The target is a DUF6894 domain-containing protein from Mesorhizobium.

Target sequence: MPRFYFDWDESNELAIVDDIGLELPDLAAAKAEAAQALAEWSKNVVPRADRQELAITVRDGHGDPCLKTHLIFEAIVLQFPN

Starting antibody Fv, with heavy (H:) and light (L:) chains each numbered sequentially: VH: QVQLQESGPGLVAPSQSLSITCTVSGFSVSKHIVNWVRQPPGKGLEWLGMIWGKGTTNYNSALKSRLSISKDNSKSQVFLKMNSLHTDDTARYYCARSRHLYLAYWGQGTTVTVSS VL: DIVLTQSPASLSASVGETVTITCRASGNIETSLAWYQQKQGKSPQLLVYYAKRLVDGVPSRFSGSGSGTQYSLKINSLQPDDFGSYYCQHTYVTPFTFGGGTKLEIK

Structure prediction before any mutation:
């Protein structure tokens, strides 16, 4: 079974490296795993800028990126209050 | 290989401060989350807080006013400081490295006794 | 804060029996739940994460299940090495609280 690694990255902040990995049957399984990890992470991060990206980058057994999942927070001022 | 080892004072008087050092090897504290957990004698586990690779912290809300977690990346050390100790703070204190958010690697823990 | 309630608090069983330990969360934790084993005098060890994913090297006689607020750890065909304390922990939102524990003793 192939082994995949799930790195955490913020657009302007910390990357967390996965040095353990997980044996999964295919890329579809890796995508589901990354989605769950991203959802858990996002609940514990408070955006501090008008735009912030949270990402899980999946690496294959050779260490090469093969999938990226992300969530984007974006605050857009439509009109300043009077 | 990944290893964590706690070092603390053993015995501390009430109202004083506790300082515990977690020394790690086999990984960079700049790229991983380290947690603190305690266990009073004969009792369950209590999560105290965590420090992210960049230094952002989250604390147990019940203890937040008394806790501080910090680290020194170059020394591979994570620090726990707790102020205003009470005898109820007597416990074995563990540091643990997360895999994602789950505590995958644990130190052996160090016992701290708060007593007159 | 989310409170985890484990039951039973203690359990006696014989080698070869099957036991189930439960963990109830005070709010939906969306399978963000782990199980740890702690043998007498030792550090805890992670057994299960994401409610049902076994850590590499954990025997297949362990299984986790559940969703929402109700979670279980099942141990089939108990072995002598399985006796000790078991804790659930959620990682849904900080603080990442533990359940009160279940002590599994030999009958």
């Amino acid at each position: 079974m192939p082994r995949f690694y799930f790195d955490w990255d913020e657009s302007n902040e910390l990357a967390i490296v996965d040095d353990i990995g997980l044996e999964l049957p295919d890329l579809a399984a890796a995508k589901a795993e990354a989605a769950q990890a991203l959802a858990e992470w996002s609940k514990n991060v408070v955006p501090r800028a008008d735009r912030q990206e949270l990402a899980i980058t999946v690496r294959d057994g050779h260490g090469d990126p093969c999938l990226k999942t992300h969530l984007i927070f974006e605050a857009i001022v439509l009109q300043f209050p009077n | 290989q990944v290893q964590l080892q706690e070092s603390g004072p053993g015995l501390v008087a009430p109202s004083q401060s506790l300082s515990i050092t977690c020394t790690v090897s086999g990984f960079s504290v700049s790229k991983h989350i380290v947690n603190w957990v305690r266990q009073p004698p004969g009792k369950g586990l209590e999560w105290l807080g965590m420090i992210w690779g960049k230094g952002t912290t989250n604390y147990n809300s019940a203890l937040k006013s008394r806790l501080s977690i910090s680290k020194d990346n170059s020394k591979s050390q994570v620090f726990l400081k707790m102020n205003s100790l009470h005898t109820d703070d007597t416990a074995r204190y563990y540091c643990a490295r997360s895999r994602h958010l789950y505590l995958a690697y644990w130190g052996q823990g160090t016992t701290v006794t708060v007593s007159s | 804060d989310i409170v985890l309630t484990q039951s039973p608090a203690s359990l006696s069983a014989s080698v070869g029996e099957t036991v189930t330990i439960t963990c109830r969360a005070s709010g939906n934790i969306e399978t963000s739940l782990a199980w740890y084993q702690q043998k007498q005098g030792k550090s805890p060890q992670l057994l299960v994460y994401y409610a049902k994913r076994l850590v590499d090297g954990v025997p297949s006689r362990f299984s986790g299940s559940g969703s929402g607020t109700q979670y279980s750890l099942k141990i089939n065909s108990l072995q002598p090495d399985d006796f000790g304390s078991y804790y659930c922990q959620h990682t849904y939102v900080t603080p990442f609280t533990f359940g009160g524990g279940t002590k599994l003793e030999i009958k």

All structures and binding outcomes described here are computed predictions, not measurements.

The first candidate carries H:R99H, and its predicted binding is stronger than that of the starting design. In CDR-H3, H:Arg99 forms a salt bridge with target Asp18, rests against Ile20 and hydrogen-bonds to the Gly21 backbone. Histidine gives up the backbone bond, but holds Asp18 through a hydrogen bond and lies against both Ile20 and Leu22. Elsewhere, L:Tyr49 also meets target Leu22, while H:His100 loses its hydrogen bond to target Trp8 and H:Tyr102 its packing against Glu40. A compact ring may suit this partly nonpolar target loop better than a long charged chain. This candidate becomes the reference, the design on which new mutations are made and judged.

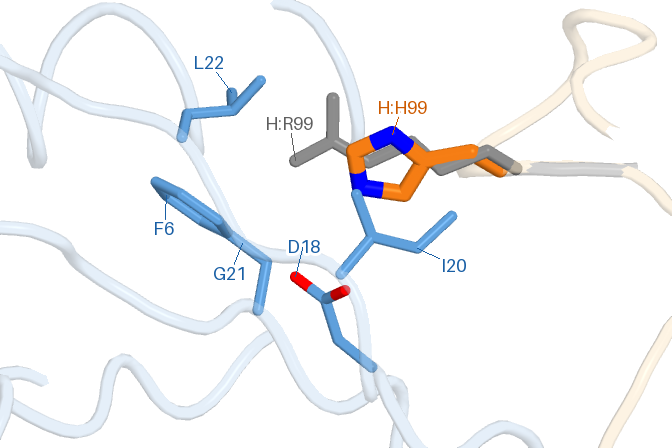
H:R99H, with the old side chain in gray, the new one in orange, and target Phe6, Asp18, Ile20, Gly21 and Leu22 in blue. The close-ups each come from a single predicted structure, whose polar contacts are dashed; the discussion ignores those that don't recur across predictions.

With H:L101V, predicted binding is weaker. H:Leu101, also in CDR-H3, touches both Trp8 on a target strand and Glu40 on a target helix, whereas valine reaches only Trp8. A hydrogen bond to target Asn44 is also lost at L:Tyr92 and gained at L:Thr94. Valine is probably too short to span strand and helix, and the reference keeps leucine.

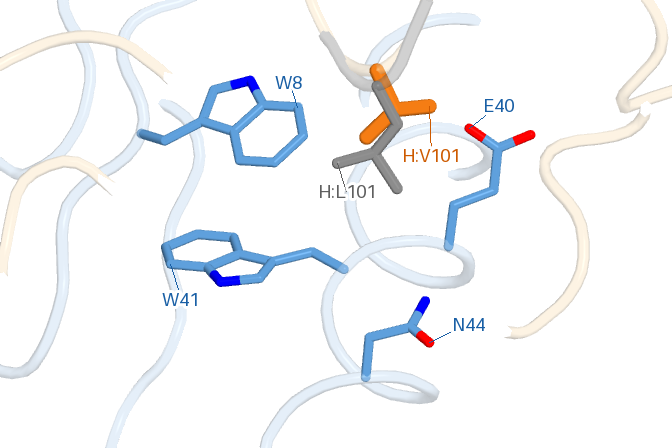
H:L101V beside target Trp8, Glu40, Trp41 and Asn44.

The mutation H:H100F is predicted to be helpful. H:His100 sits among target Phe6, Trp8 and Ala37, and phenylalanine keeps these neighbors while adding Leu22. The histidine no longer hydrogen-bonds to Trp8 in the reference, so a larger, nonpolar ring plausibly fills this hydrophobic patch at little cost. The reference now carries H:R99H+H:H100F.

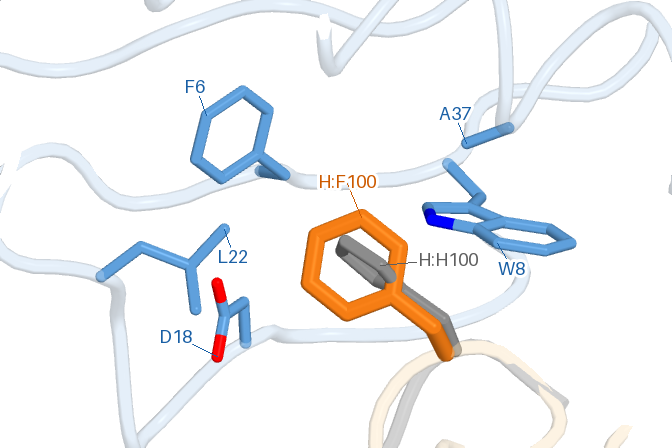
H:H100F among target Phe6, Trp8, Asp18, Leu22 and Ala37.

In CDR-L3, L:T94A leaves predicted binding about the same. Threonine and alanine both make a backbone hydrogen bond to target Asn44, and a contact made through the main chain can often survive a change of side chain. With no clear gain, the mutation is not carried forward.

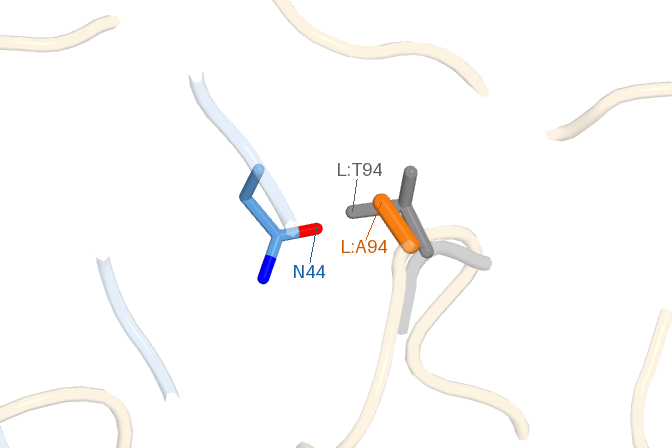
L:T94A next to target Asn44.

The candidate L:R53I+L:F96W has much weaker predicted binding. In CDR-L2, L:Arg53 lies along target Glu33 and forms a salt bridge with it, while L:Phe96 in CDR-L3 touches Asn44. After mutation the pose shifts, placing the isoleucine against target Met1 and Glu23 and the tryptophan against Glu40. The heavy chain moves too: H:Lys31 trades target Val17, backbone hydrogen bond included, for Ile16, H:Ile33 leaves Ile16, and H:Trp52 picks up Glu40 and Asn44. The lost charge pair, the added bulk or both could be responsible, and neither mutation is kept.

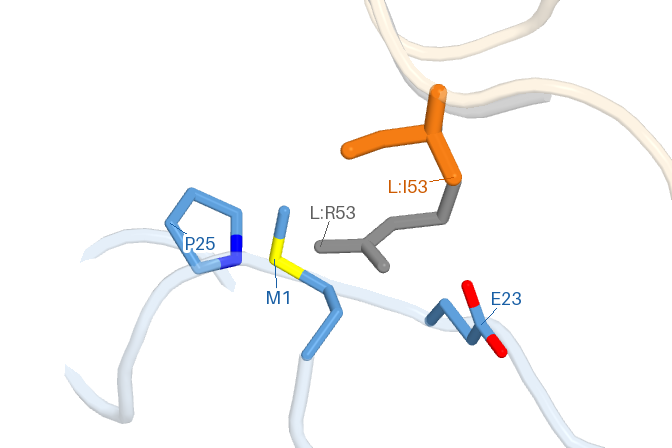
L:R53I near target Met1, Glu23 and Pro25, with the old binder laid onto the new pose.

Together, H:H32R+H:K54E are predicted to be very harmful. H:His32 in CDR-H1 only grazes the target, whereas arginine contacts target Val17, hydrogen-bonds to its backbone and pairs with Asp19. CDR-H3 also gains some packing against target Ile20 and Gly21. In CDR-H2, however, the salt bridge from H:Lys54 to target Glu10 gives way to neighboring negative charges. That repulsion may outweigh the new contacts, although neither mutation is tested alone. The reference stands.

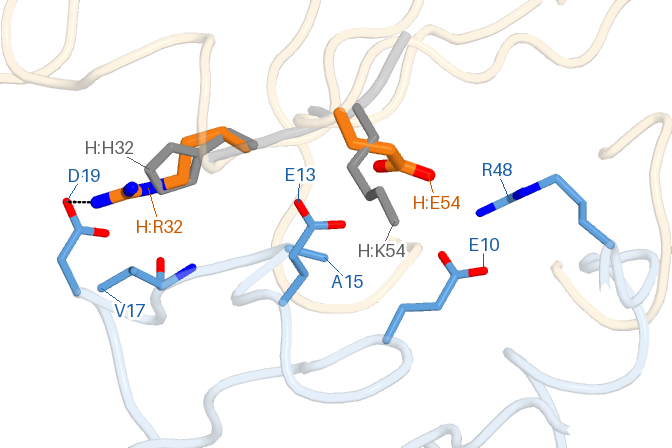
H:H32R+H:K54E with nearby target residues, including Glu10, Ala15, Val17 and Asp19.

For H:R97Y+H:L101D, predicted binding is far weaker. The reference uses H:Arg97 in CDR-H3 for a salt bridge to target Asp19, and H:Leu101 to touch Trp8 and Glu40. The candidate cannot be placed reliably on the target, so its contacts are unknown. Chemically, it removes a favorable charge and puts an acid where a nonpolar side chain lay beside target Glu40, and either change could hurt. The pair is discarded.

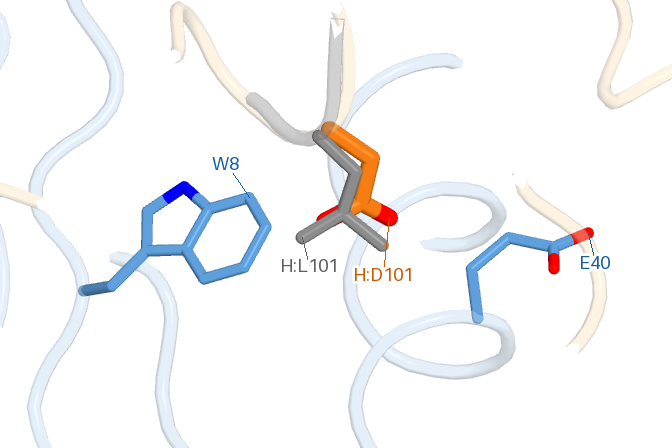
H:L101D with target Trp8 and Glu40.

The mutation H:Y102W is predicted to be harmless, though no improvement. H:Tyr102 hydrogen-bonds to target Glu40, while tryptophan finds no lasting partner on the target. The bond therefore seems to contribute little, as can happen when water serves the same groups equally well. Tyrosine stays.

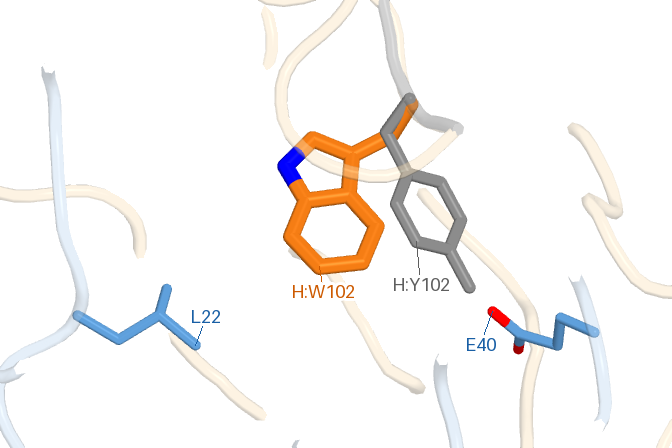
H:Y102W near target Leu22 and Glu40.

Predicted binding weakens with H:L101I. Like valine, isoleucine keeps target Trp8 but loses Glu40, and the backbone hydrogen bond from L:Tyr92 to target Asn44 again disappears. Because isoleucine and leucine are the same size, this points to shape: a side chain that branches close to the backbone seems less able to reach the helix. The reference is unchanged.

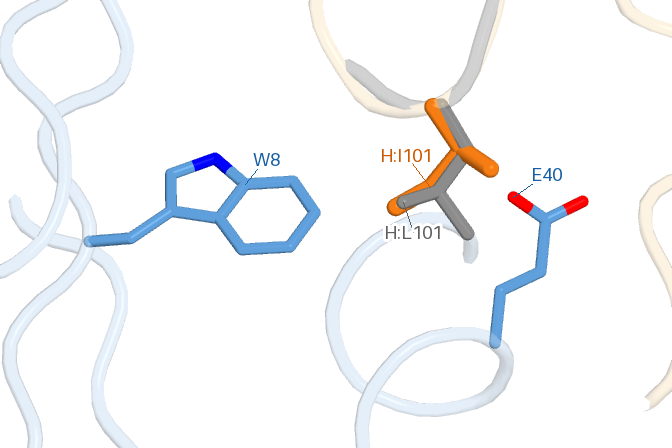
H:L101I beside target Trp8 and Glu40.

On its own, H:R97D is predicted to be very harmful. The salt bridge from H:Arg97 to target Asp19 is gone, and the new aspartate makes no consistent contact. Reversing the charge probably both removes an attraction and leaves an acid facing an acidic target loop. Arginine is retained.

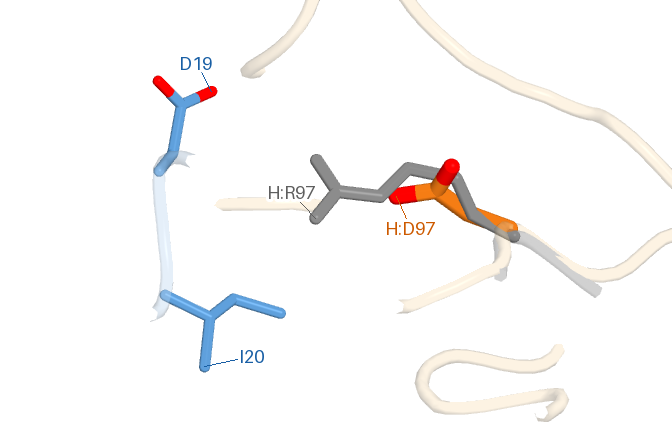
H:R97D with target Asp19 and Ile20.

The candidate H:Y105R+L:Y92Q shows essentially unchanged predicted binding. H:Tyr105 in CDR-H3 leans on target Ile20, a contact that arginine does not replace. In CDR-L3, glutamine preserves the packing of L:Tyr92 against target Lys43 and its backbone bond to Asn44, and adds a hydrogen bond to Lys43. The loss and gain may cancel, or both may be small. Neither mutation is adopted.

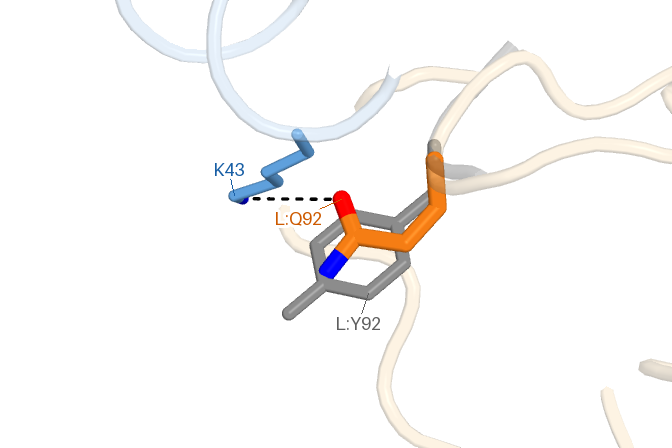
L:Y92Q next to target Lys43.

With H:L101F+L:Y50R, predicted binding is stronger. H:Phe101 keeps leucine's contacts with target Trp8 and Glu40 and extends to Trp41. In CDR-L2, L:Tyr50 lies against target Gln36 and Glu40 and hydrogen-bonds to the latter. Arginine instead forms salt bridges with Glu33 and Glu40, and both touches and hydrogen-bonds to Gln36. Around them, H:His99 gains target Gly21 and L:Glu30 gains a backbone hydrogen bond to Gln36, while the bonds from H:Tyr102 to Glu40 and from L:Tyr92 to Asn44 are lost. An aromatic ring beside tryptophans and a positive charge beside an acidic helix are both plausible gains, and this candidate cannot separate them. Both enter the reference.

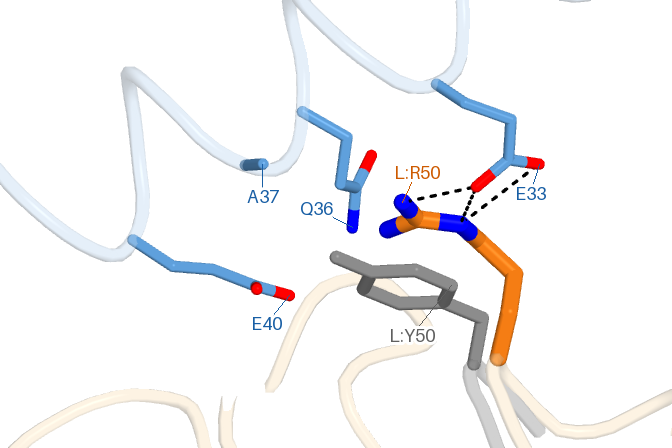
L:Y50R alongside target Glu33, Gln36, Ala37 and Glu40.

At the same light-chain position, L:R50S is predicted to be about neutral. Serine replaces arginine's salt bridges and its hold on target Gln36 with just a hydrogen bond to Glu33. The neighbors adjust: L:Ser32 settles against target Glu40, L:Arg53 reaches Leu24, the backbone bond to Gln36 passes from L:Glu30 to L:Thr31, and L:Phe96 leaves Asn44. The salt bridges of L:Arg50 thus appear dispensable. This hints that H:Phe101 drives the preceding gain, though removing the tyrosine could also matter. The reference keeps arginine.

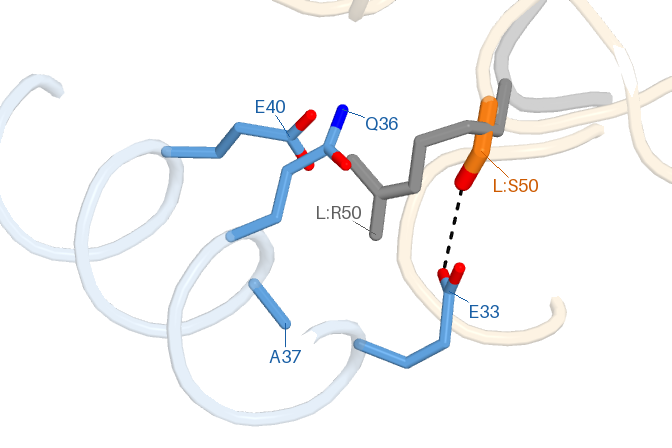
L:R50S alongside target Glu33, Gln36, Ala37 and Glu40.

Predicted binding holds steady with L:T31F+L:Y92L. In CDR-L1, L:Thr31 hydrogen-bonds to target Gln36, whereas phenylalanine has no stable contact. L:Leu92 rests against target Lys43 as tyrosine does, and restores the backbone bond to Asn44. Both positions look tolerant, unless their effects offset each other, and the pair is set aside.

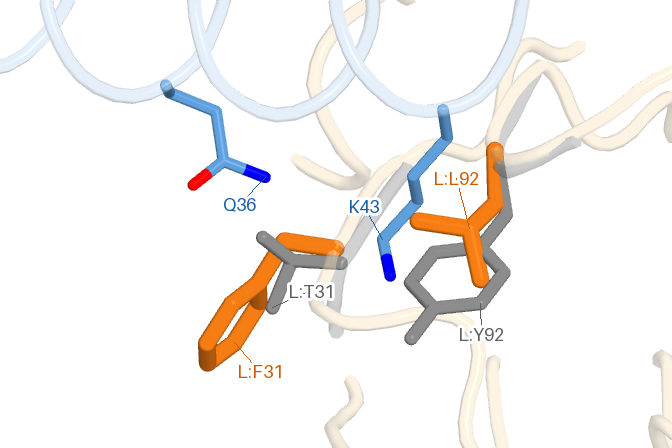
L:T31F+L:Y92L with target Gln36 and Lys43.

Taken alone, H:R97Y is predicted to be harmful. Tyrosine exchanges the salt bridge to target Asp19 for packing against Ile20, and H:His32 gains a hydrogen bond to the Val17 backbone. These additions apparently do not repay the lost charge pair, which agrees with the result for aspartate here. H:Arg97 remains.

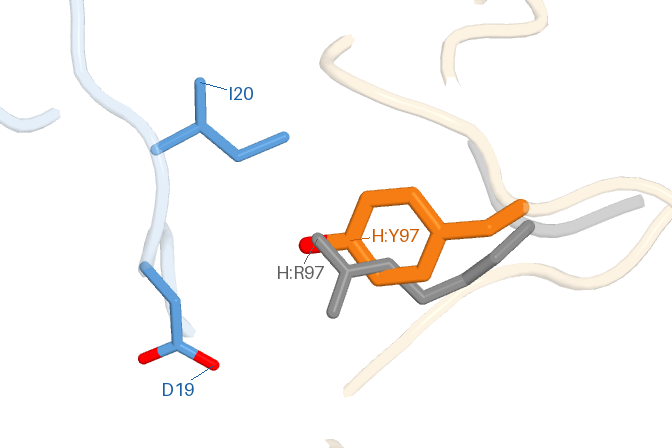
H:R97Y with target Asp19 and Ile20.

The mutation L:V93I makes little difference to predicted binding. Both valine and isoleucine merely brush target Lys43 and Asn44, so the extra carbon probably has little to engage. The reference keeps valine.

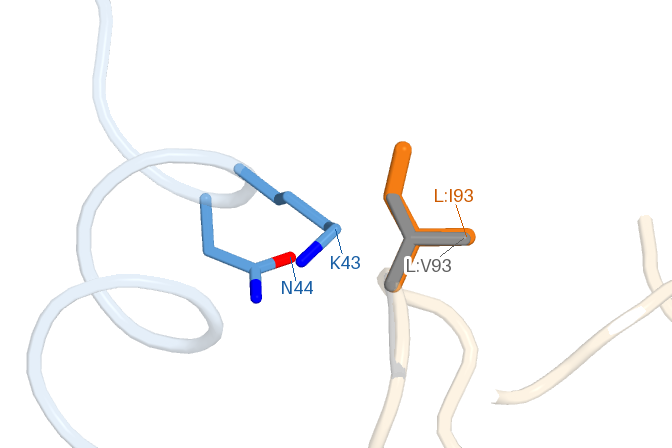
L:V93I near target Lys43 and Asn44.

For H:Y102M, predicted binding is about level with the reference. H:Tyr102 by now only skims target Glu40, and methionine makes no persistent contact. L:Arg53 also loses its packing against target Glu33. As with tryptophan, the result suggests that this position carries little of the interface, and the mutation is not taken up.

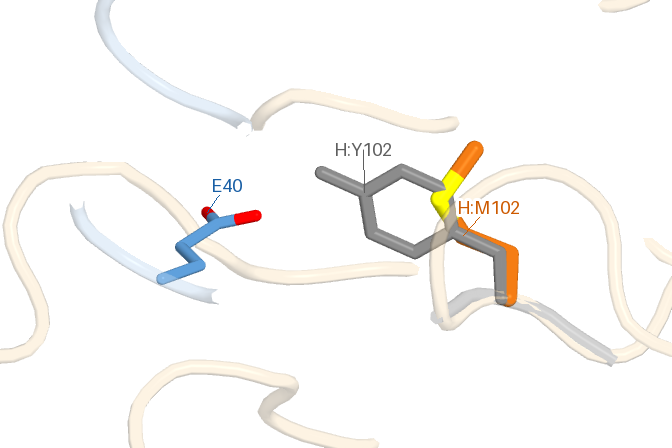
H:Y102M near target Glu40.

The best design overall is H:R99H+H:H100F+H:L101F+L:Y50R. Its predicted binding is much stronger than that of the starting design, and its interface is modelled with confidence.

Final sequence: VH: QVQLQESGPGLVAPSQSLSITCTVSGFSVSKHIVNWVRQPPGKGLEWLGMIWGKGTTNYNSALKSRLSISKDNSKSQVFLKMNSLHTDDTARYYCARSHFFYLAYWGQGTTVTVSS VL: DIVLTQSPASLSASVGETVTITCRASGNIETSLAWYQQKQGKSPQLLVYRAKRLVDGVPSRFSGSGSGTQYSLKINSLQPDDFGSYYCQHTYVTPFTFGGGTKLEIK

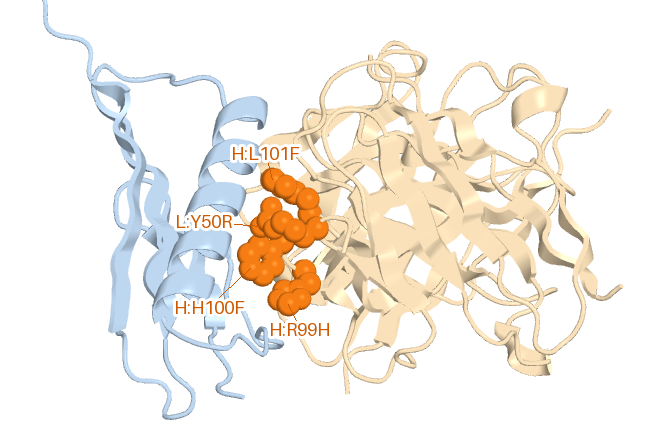
The final complex, with the target in pale blue, the binder in pale orange and the side chains that differ from the start as orange spheres.

Against this target, the predictions favor a CDR-H3 that combines a positive charge with a run of rings. H:Arg97 pairs with target Asp19, and H:His99 hydrogen-bonds to Asp18 while covering Ile20 through Leu22. H:Phe100 fills the nonpolar patch formed by target Phe6, Trp8, Leu22 and Ala37. Position H:101 appears to need a hydrophobic side chain that spans target Trp8 and Glu40. Phenylalanine also reaches Trp41, although its benefit is seen only alongside a change at L:50.

Around that core, the favored designs meet target acids with basic residues, H:Lys54 at Glu10 and L:Arg53 at Glu33, though the evidence for each comes from paired mutations. Position L:50 accepts either arginine or serine, and the substitutions tried at H:102, L:93 and L:94 change little. The predictions disfavor giving up H:Arg97, placing valine or isoleucine at H:101, and introducing acidic side chains opposite target Asp19 or, less certainly, Glu10 and Glu40.